The starting design is a helical minibinder of 71 residues, set against an arsenate reductase from the Terrabacteria group.

Target sequence: MKRVAFICVHNSCRSQMAEAFGRILGLGVMEAYSAGTETRPAINQDAVRIMKEIGVDMELLQKPKLLEDIPAVDIVVTMGCNVSCPLLPCQHREDWGLDDPSGKSDEEFRVVRNLIQAKMKDLLRRLESGAV

Starting binder: MTVEEFIKKFKKRANEEGVDGEALSREILKNLLKSRFSKKEHIRALRELAKSLKGEARESLEKRADLLENN

Structure prediction before any mutation:
């Protein structure tokens, strides 16, 4: 089972949502982690609320973490071009190019949430087929 | 523990007098995420246990099952 790390700067919004989708949709396919380079003390509360709309409570098992707080992983996924992230050793790396919805409207959060979900479904298909 | 035993355990707790349905729904979701149950077993447990809950607690379980079923 591949270990996948979702990375953004603060590990408070996009990467947390990605970890949640990975944990839930990736049952039996991946081990999902997330981290940031400069953590915040808590998960973004707009993100928490928006994920609850679809039955996901990120705060049950997730919290902001630094890169050093996660194990070595096979795959690194960065959340967007704004992430100044050091190269982590890994077998495969990709960027999802997501906008940062922090401080914006609920609709902007929903757009980013739905895009993360779609990118997660694609990643899972690639993992299941052995392409990554 | 089998998914059948999991469902039986939490249905019994859901029917207890004075139960906090919201807290129980969170416990169910947390335990499912830590389980080794298959996707189908997750969906089955969520749908069956939702029948024993009401309001937002029920809705939370149904929404998670919908998420799994549609993905």
């Amino acid at each position: 089972m591949k270990r996948v790390a979702f990375i953004c700067v603060h590990n408070s919004c996009r990467s947390q949502m990605a970890e949640a989708f990975g944990r839930i949709l990736g049952l039996g396919v991946m081990e999902a982690y997330s981290a940031g380079t400069e953590t915040r003390p808590a998960i973004n509360q707009d993100a928490v609320r928006i994920m609850k709309e679809i039955g996901v409570d990120m705060e049950l098992l997730q919290k902001p973490k630094l890169l050093e707080d996660i194990p070595a992983v096979d795959i690194v996924v960065t959340m967007g071009c704004n992430v100044s992230c050091p190269l982590l050793p890994c077998q495969h790396r990709e960027d999802w190019g997501l906008d940062d919805p922090s401080g914006k409207s609920d609709e902007e959060f929903r757009v980013v949430r739905n895009l993360i979900q779609a990118k997660m479904k694609d990643l899972l298909r690639r993992l299941e087929s052995g392409a990554v | 523990m089998t998914v059948e035993e999991f469902i039986k355990k939490f249905k019994k707790r859901a029917n207890e007098e004075g139960v906090d349905g919201e807290a129980l729904s969170r416990e169910i979701l947390k335990n499912l995420l830590k389980s080794r149950f298959s996707k189908k077993e997750h969906i089955r447990a969520l749908r069956e246990l939702a029948k024993s809950l009401k309001g937002e607690a029920r809705e939370s379980l149904e929404k998670r099952a919908d998420l799994l079923e549609n993905n």

Nothing here has been measured, since the structures and the outcomes alike are computer predictions. From the binder's second helix, Arg26 lies against target Leu60, and Lys30 and Leu33 against target Leu61. His42, in the third helix, meets target Leu27. In the fourth, Lys63 rests on target Gly55, Leu67 on target Leu25, and Arg64 and Leu68 on target Ile24. Arg64 also hydrogen-bonds to the Gly55 backbone, while the terminal Asn71 touches target Leu25 and hydrogen-bonds to target Gln117. Every substitution is made in the baseline, meaning the best binder so far.

Q: What happens with lysine in place of Arg26, alanine in place of Lys34, methionine in place of Lys63 and lysine in place of Leu67?

A: The variant is predicted to bind much more weakly, and it has no reliable pose. Lys67 brings a charge to a position that lay against greasy target Leu25, a plausible cost, although any of the four could be responsible.

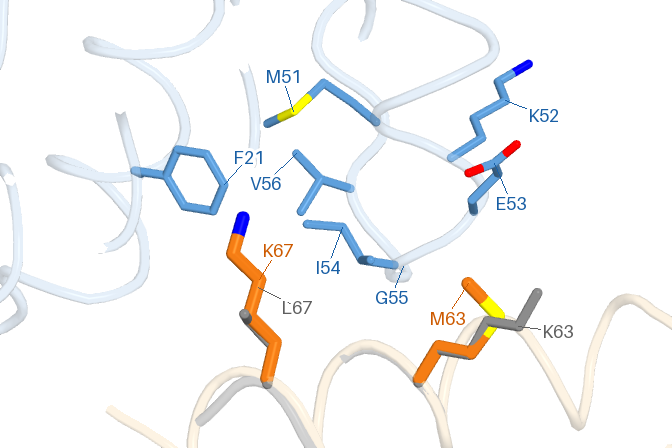
Lys67 and Met63, overlaid on the baseline pose near target Phe21, Ile54 and Gly55, with old side chains gray, new ones orange and target residues blue. Throughout, dashed lines are the polar contacts of just the one model drawn; the text follows the consensus of the predictions, so the two can differ.

Q: How about tyrosine in place of Leu33, methionine in place of Lys34, glutamine in place of Lys63 and tyrosine in place of Arg64?

A: This set is expected to reduce affinity. Tyr33 keeps target Leu61, adds Arg23 and Leu60, and hydrogen-bonds to the Asp57 backbone. Met34 settles against target Leu61, and Gln63 bonds to the backbone of target Glu53. However, Tyr64 gives up the bond to target Gly55, and Arg26 leaves target Leu60. New contacts evidently need not improve the overall fit.

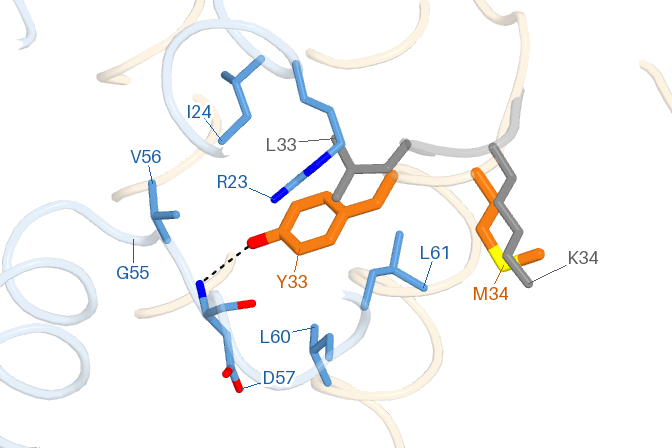
Tyr33 and Met34 with target Arg23, Asp57, Leu60 and Leu61.

Q: Suppose the binder has glycine in place of Ser60, arginine in place of Lys63, isoleucine in place of Leu67 and serine in place of Asn71?

A: The combination is predicted to be severely damaging, and the binder cannot be placed with confidence. Glycine may loosen the fourth helix, and serine may be too short to reach target Gln117 as Asn71 does.

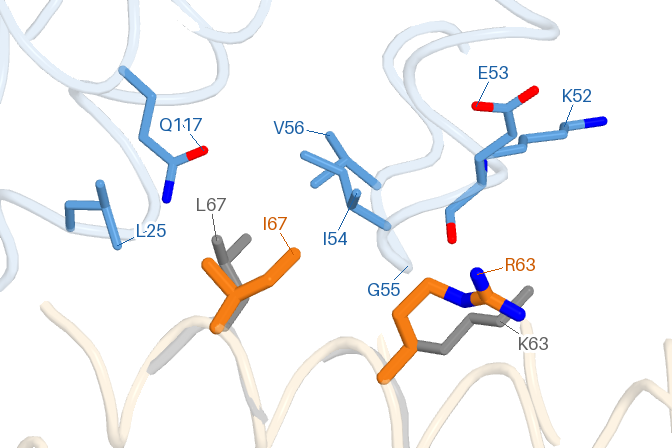
Arg63 and Ile67, superimposed on the baseline pose near target Leu25, Ile54 and Gly55.

Q: What follows from leucine in place of Lys30, glutamate in place of Lys34, tyrosine in place of Arg64 and isoleucine in place of Leu68?

A: They are expected to reduce affinity sharply. Leu30 and Glu34 both lie on target Leu61, and Tyr64 and Ile68 both keep target Ile24. As in the earlier Tyr64 variant, the bond to target Gly55 and the contact between Arg26 and target Leu60 disappear, but neither variant isolates the tyrosine.

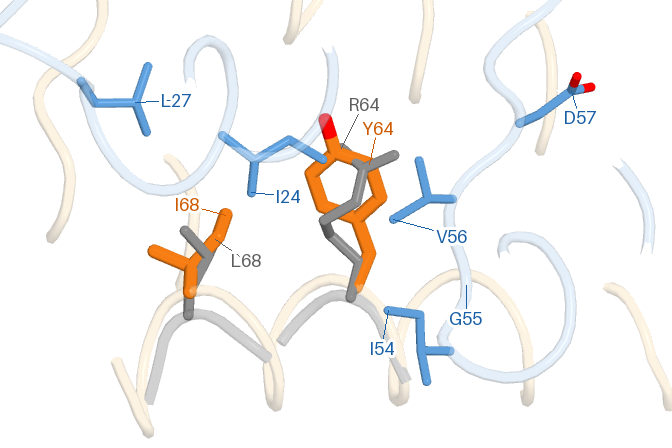
Tyr64 and Ile68 beside target Ile24 and Gly55.

Q: And isoleucine in place of Leu33, phenylalanine in place of Lys63, methionine in place of Arg64 and threonine in place of Leu68?

A: Far weaker binding is predicted, with no trustworthy arrangement of the two chains. Threonine offers target Ile24 less hydrophobic surface than leucine does, and phenylalanine may be an awkward neighbour for the target loop at Gly55. Both explanations are conjecture.

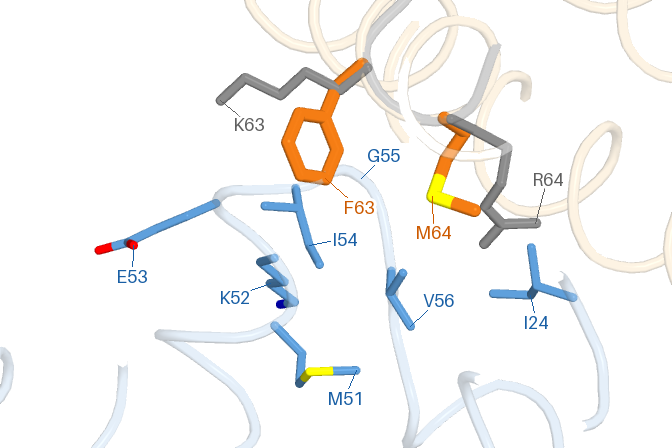
Met64 and Phe63, laid over the baseline pose near target Ile24 and Gly55.

Q: How does the binder fare with isoleucine in place of Leu33, glutamine in place of His42, valine in place of Ser60 and valine in place of Leu67?

A: It is predicted to bind far more weakly, and its position is uncertain. Isoleucine and valine branch close to the backbone and suit helices less well than leucine. Valine is also shorter, so it may fall short of target Leu25.

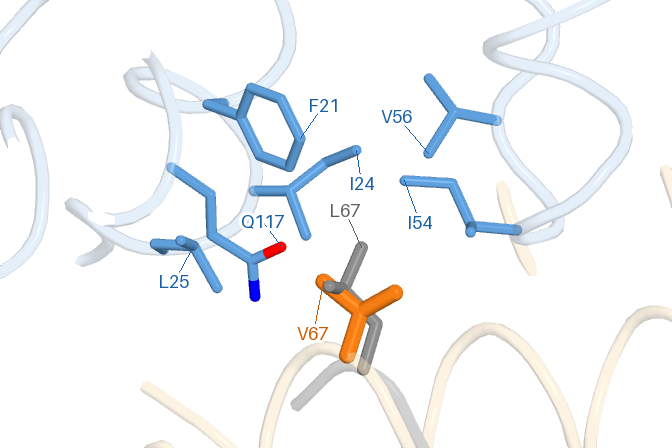
Val67 near target Ile24, Leu25 and Ile54.

Q: What does arginine in place of His42 do by itself?

A: It is predicted to be tolerated, with little change, so the baseline stays. Arg42 rests on target Leu27 as histidine did, presumably using the hydrocarbon part of its side chain. Meanwhile, binder Leu67 shifts from target Leu25 to Ile24.

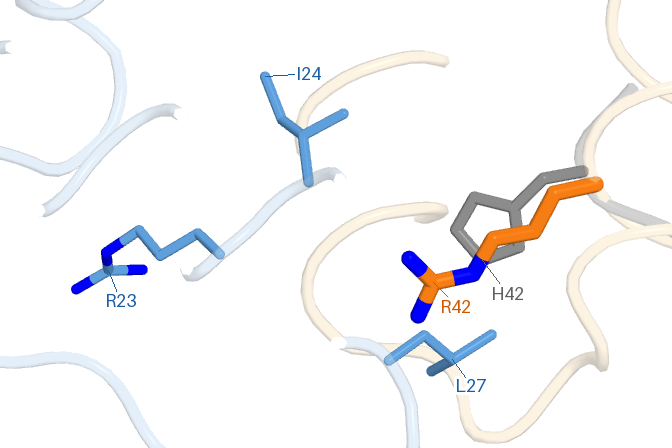
Arg42 with target Arg23, Ile24 and Leu27.

Q: What if arginine in place of His42 comes with lysine in place of Arg36, lysine in place of Glu62 and aspartate in place of Asn70?

A: This variant is predicted to bind more tightly, and it becomes the baseline with all four substitutions. Arg42 keeps target Leu27, positions 36 and 62 have no lasting target contact before or after, and Asp70 only grazes target Lys121, as asparagine did. Binder Leu67 loses target Leu25. The contacts do not explain the gain. Since Arg42 alone is neutral, its companions probably matter, perhaps through attraction between Asp70 and Lys121.

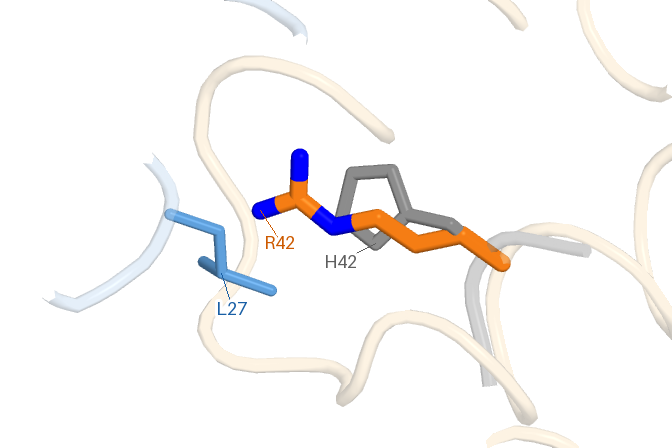
Arg42 beside target Leu27.

Q: What comes of isoleucine in place of Arg26, tyrosine in place of Lys30, glutamine in place of Lys63 and tyrosine in place of Arg64?

A: A steep loss of affinity is predicted, and no dependable pose emerges. In the baseline, Arg26 and Lys30 cover target Leu60 and Leu61 between them. Their long, flexible chains may fit that patch in a way that a branched residue and a ring cannot.

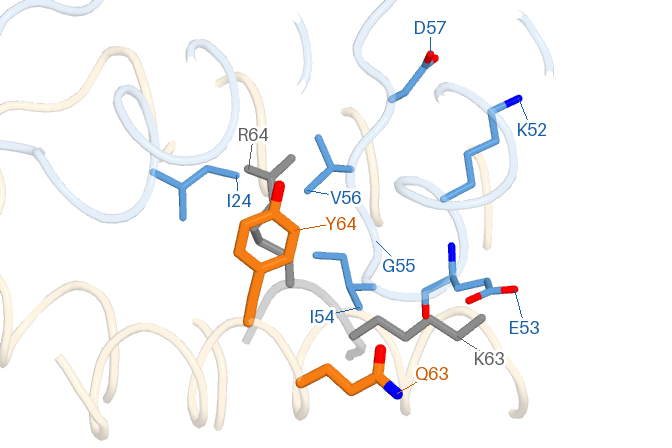
Tyr64 and Gln63 near target Ile24, Glu53 and Gly55.

Q: What is the effect of leucine in place of Arg64 alone?

A: It is expected to enhance affinity, and Leu64 joins the baseline. Leucine keeps the contact with target Ile24 but cannot make arginine's hydrogen bond to Gly55. Binder Leu67 gains target Ile54, while binder Leu33 loses the contacts it had picked up with target Arg23 and Ile24. The hydrogen bond is therefore dispensable, and a compact hydrophobic side chain seems to suit this spot better.

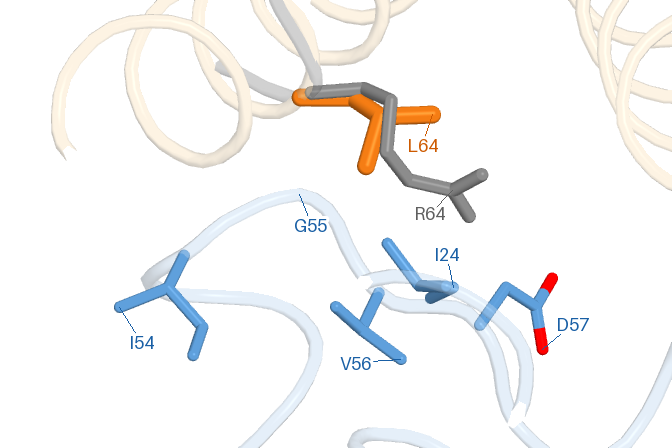
Leu64 with target Ile24, Ile54 and Gly55.

Q: Does alanine in place of Phe37 make a difference?

A: Affinity is predicted to stay about the same, and the baseline keeps phenylalanine. Either residue, in this binder loop, only brushes target Leu27, so the ring appears to add little. Binder Leu33 loses target Leu61 without an evident penalty.

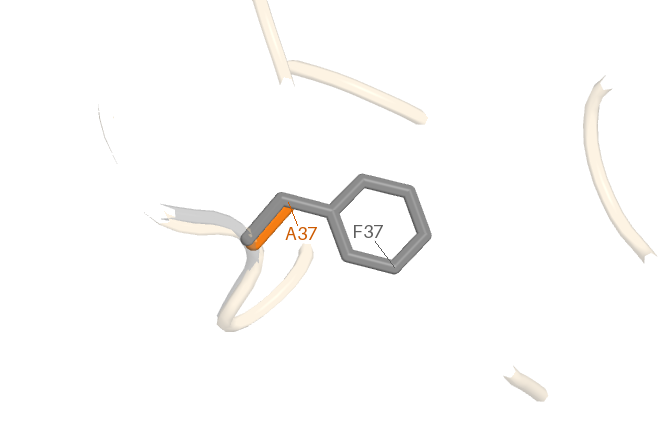
Ala37, with no target residue near enough to be drawn.

Q: Where do glycine in place of Arg26, phenylalanine in place of Leu67, arginine in place of Leu68 and serine in place of Asn71 lead?

A: They are predicted to be highly damaging, leaving the pose in doubt. Glycine removes the side chain that covered target Leu60, arginine brings a charge toward target Ile24, and serine shortens the partner of target Gln117. Their separate costs are unknown.

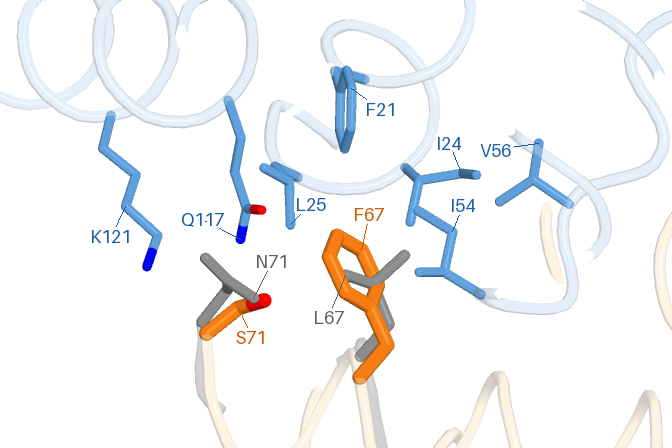
Phe67 and Ser71 near target Leu25, Ile54, Gln117 and Lys121.

Q: What about threonine in place of Ser38, glutamate in place of Lys39, aspartate in place of Leu68 and glutamate in place of Asn71?

A: Predicted affinity falls a long way, and no convincing complex forms. Positions 38 and 39 hardly touched target Leu27, so suspicion falls more on the other two. Aspartate is a poor partner for hydrophobic target Ile24, and burying its charge would be costly.

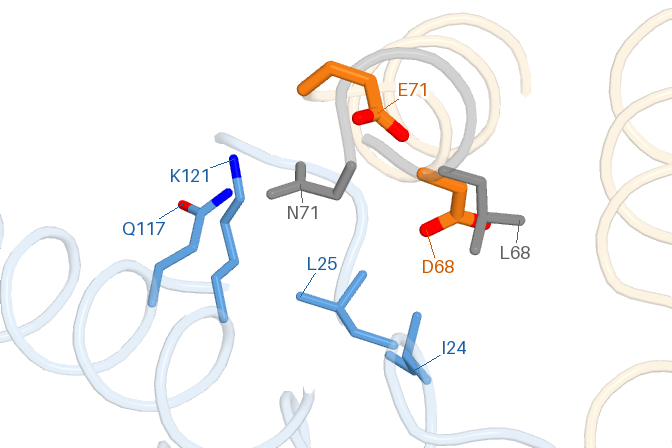
Glu71 and Asp68, overlaid on the baseline pose near target Ile24, Gln117 and Lys121.

Q: What results from valine in place of Arg26 and phenylalanine in place of each of Leu33, Arg42 and Leu67?

A: The variant is predicted to bind much more weakly. Val26 and Phe42 keep target Leu60 and Leu27 respectively. Phe33 adds target Arg23 and Ile24 to Leu61, and Phe67 spreads from target Ile54 onto Phe21, Ile24, Leu25 and Gln117. Binder Asn71 loses target Leu25. The contacts hardly account for so large a drop, though the rings may crowd the interface.

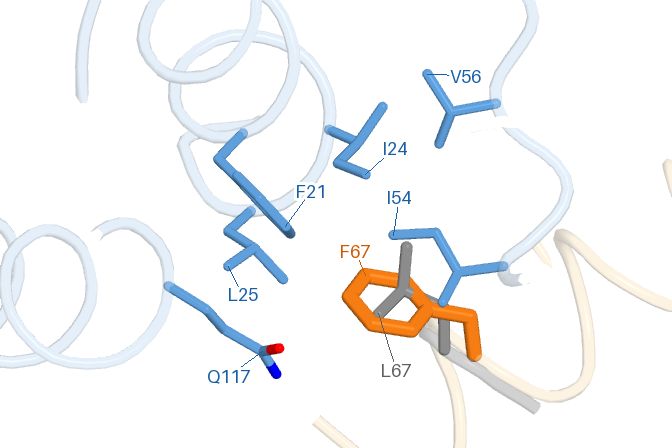
Phe67 among target Phe21, Ile24, Leu25, Ile54 and Gln117.

Q: Now consider glutamate in place of Lys34, alanine in place of Ser60, isoleucine in place of Leu64 and glutamate in place of Asn71: what changes?

A: The set is expected to reduce affinity greatly. Glu34 nearly loses target Leu61, and Glu71 gives up target Leu25 and the bond to Gln117, merely skimming Lys121. Ala60, like serine, scarcely meets target Gly55. Ile64 adds target Gly55 and Val56, binder Leu33 and Lys63 gain target Ile24 and Ile54, and the Asp70 backbone bonds to target Lys121. The losses may outweigh these gains.

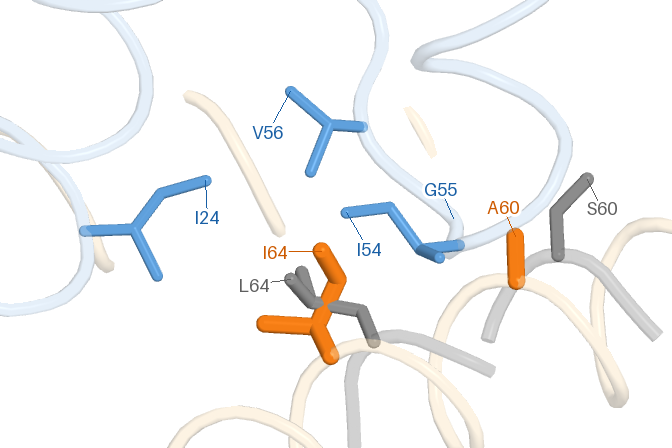
Ile64 and Ala60 beside target Ile24, Gly55 and Val56.

Q: How do arginine in place of Ser25, methionine in place of Leu29, alanine in place of Ser60 and isoleucine in place of Leu68 perform?

A: Together they are predicted to be advantageous, and all four enter the baseline. Ser25 had no stable target contact, whereas Arg25 forms a salt bridge with target Asp57, despite the like charge of target Lys52 nearby. Met29 keeps target Leu60, Ile68 keeps target Ile24, and Ala60, a good helix former, remains marginal at target Gly55. The salt bridge is an attractive explanation, but it is not tested alone.

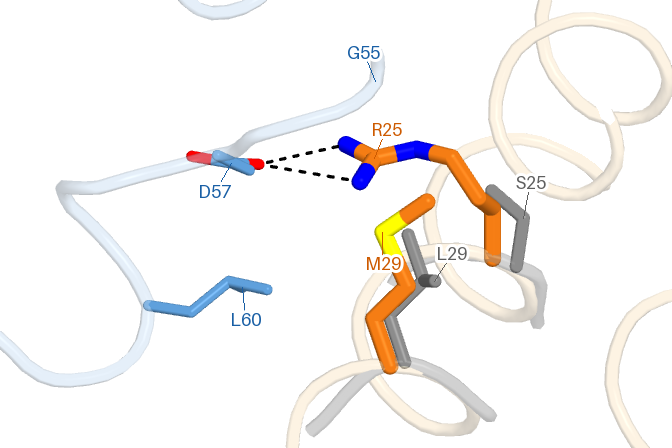
Met29 and Arg25 with target Asp57 and Leu60.

Q: What happens with valine in place of both Arg25 and Arg26, glutamate in place of Ile68 and glutamine in place of Asn71?

A: Much weaker binding is predicted, without a credible pose. Valine cannot form the salt bridge to target Asp57, and glutamate puts a charge where isoleucine met target Ile24. Either could contribute, as could the changes at 26 and 71.

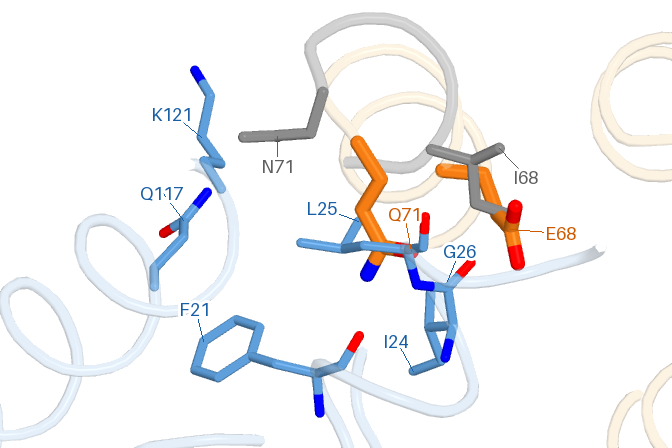
Gln71 and Glu68, superimposed on the baseline pose near target Ile24, Leu25, Gln117 and Lys121.

The best design overall carries Arg25, Met29, Lys36, Arg42, Ala60, Lys62, Leu64, Ile68 and Asp70. It is predicted to bind far more tightly than the starting design, and its interface is modelled with confidence.

Final binder: MTVEEFIKKFKKRANEEGVDGEALRREIMKNLLKSKFSKKERIRALRELAKSLKGEAREALKKLADLIEDN

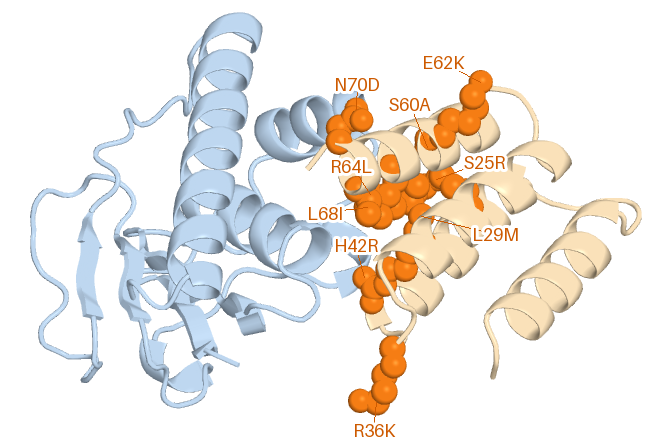
The whole final complex, with the target pale blue, the binder pale orange and the side chains that differ from the start as orange spheres.

For this target, the predictions favor medium-sized aliphatic side chains on the binder's fourth helix: Leu64 and Ile68 against target Ile24, and Leu67 against target Ile54. Leu64 has the clearest support, because it is tested alone. Beside them, Lys63 bonds to the backbone of target Glu53, and Asn71 touches target Leu25 and Lys121 while bonding to Gln117. On the second helix, they favor long or aliphatic side chains, with Arg26 and Met29 over target Leu60 and Lys30, Leu33 and Lys34 over target Leu61, plus a positive residue at 25 for target Asp57. Target Leu27 accepts histidine or arginine at binder position 42.

The predictions argue against aromatic rings at binder positions 33, 64 and 67, charged or polar residues at 68, glutamate at 34, and replacing Arg26 or Asn71. These warnings all come from combined substitutions, so each is less certain than the outcome of its variant.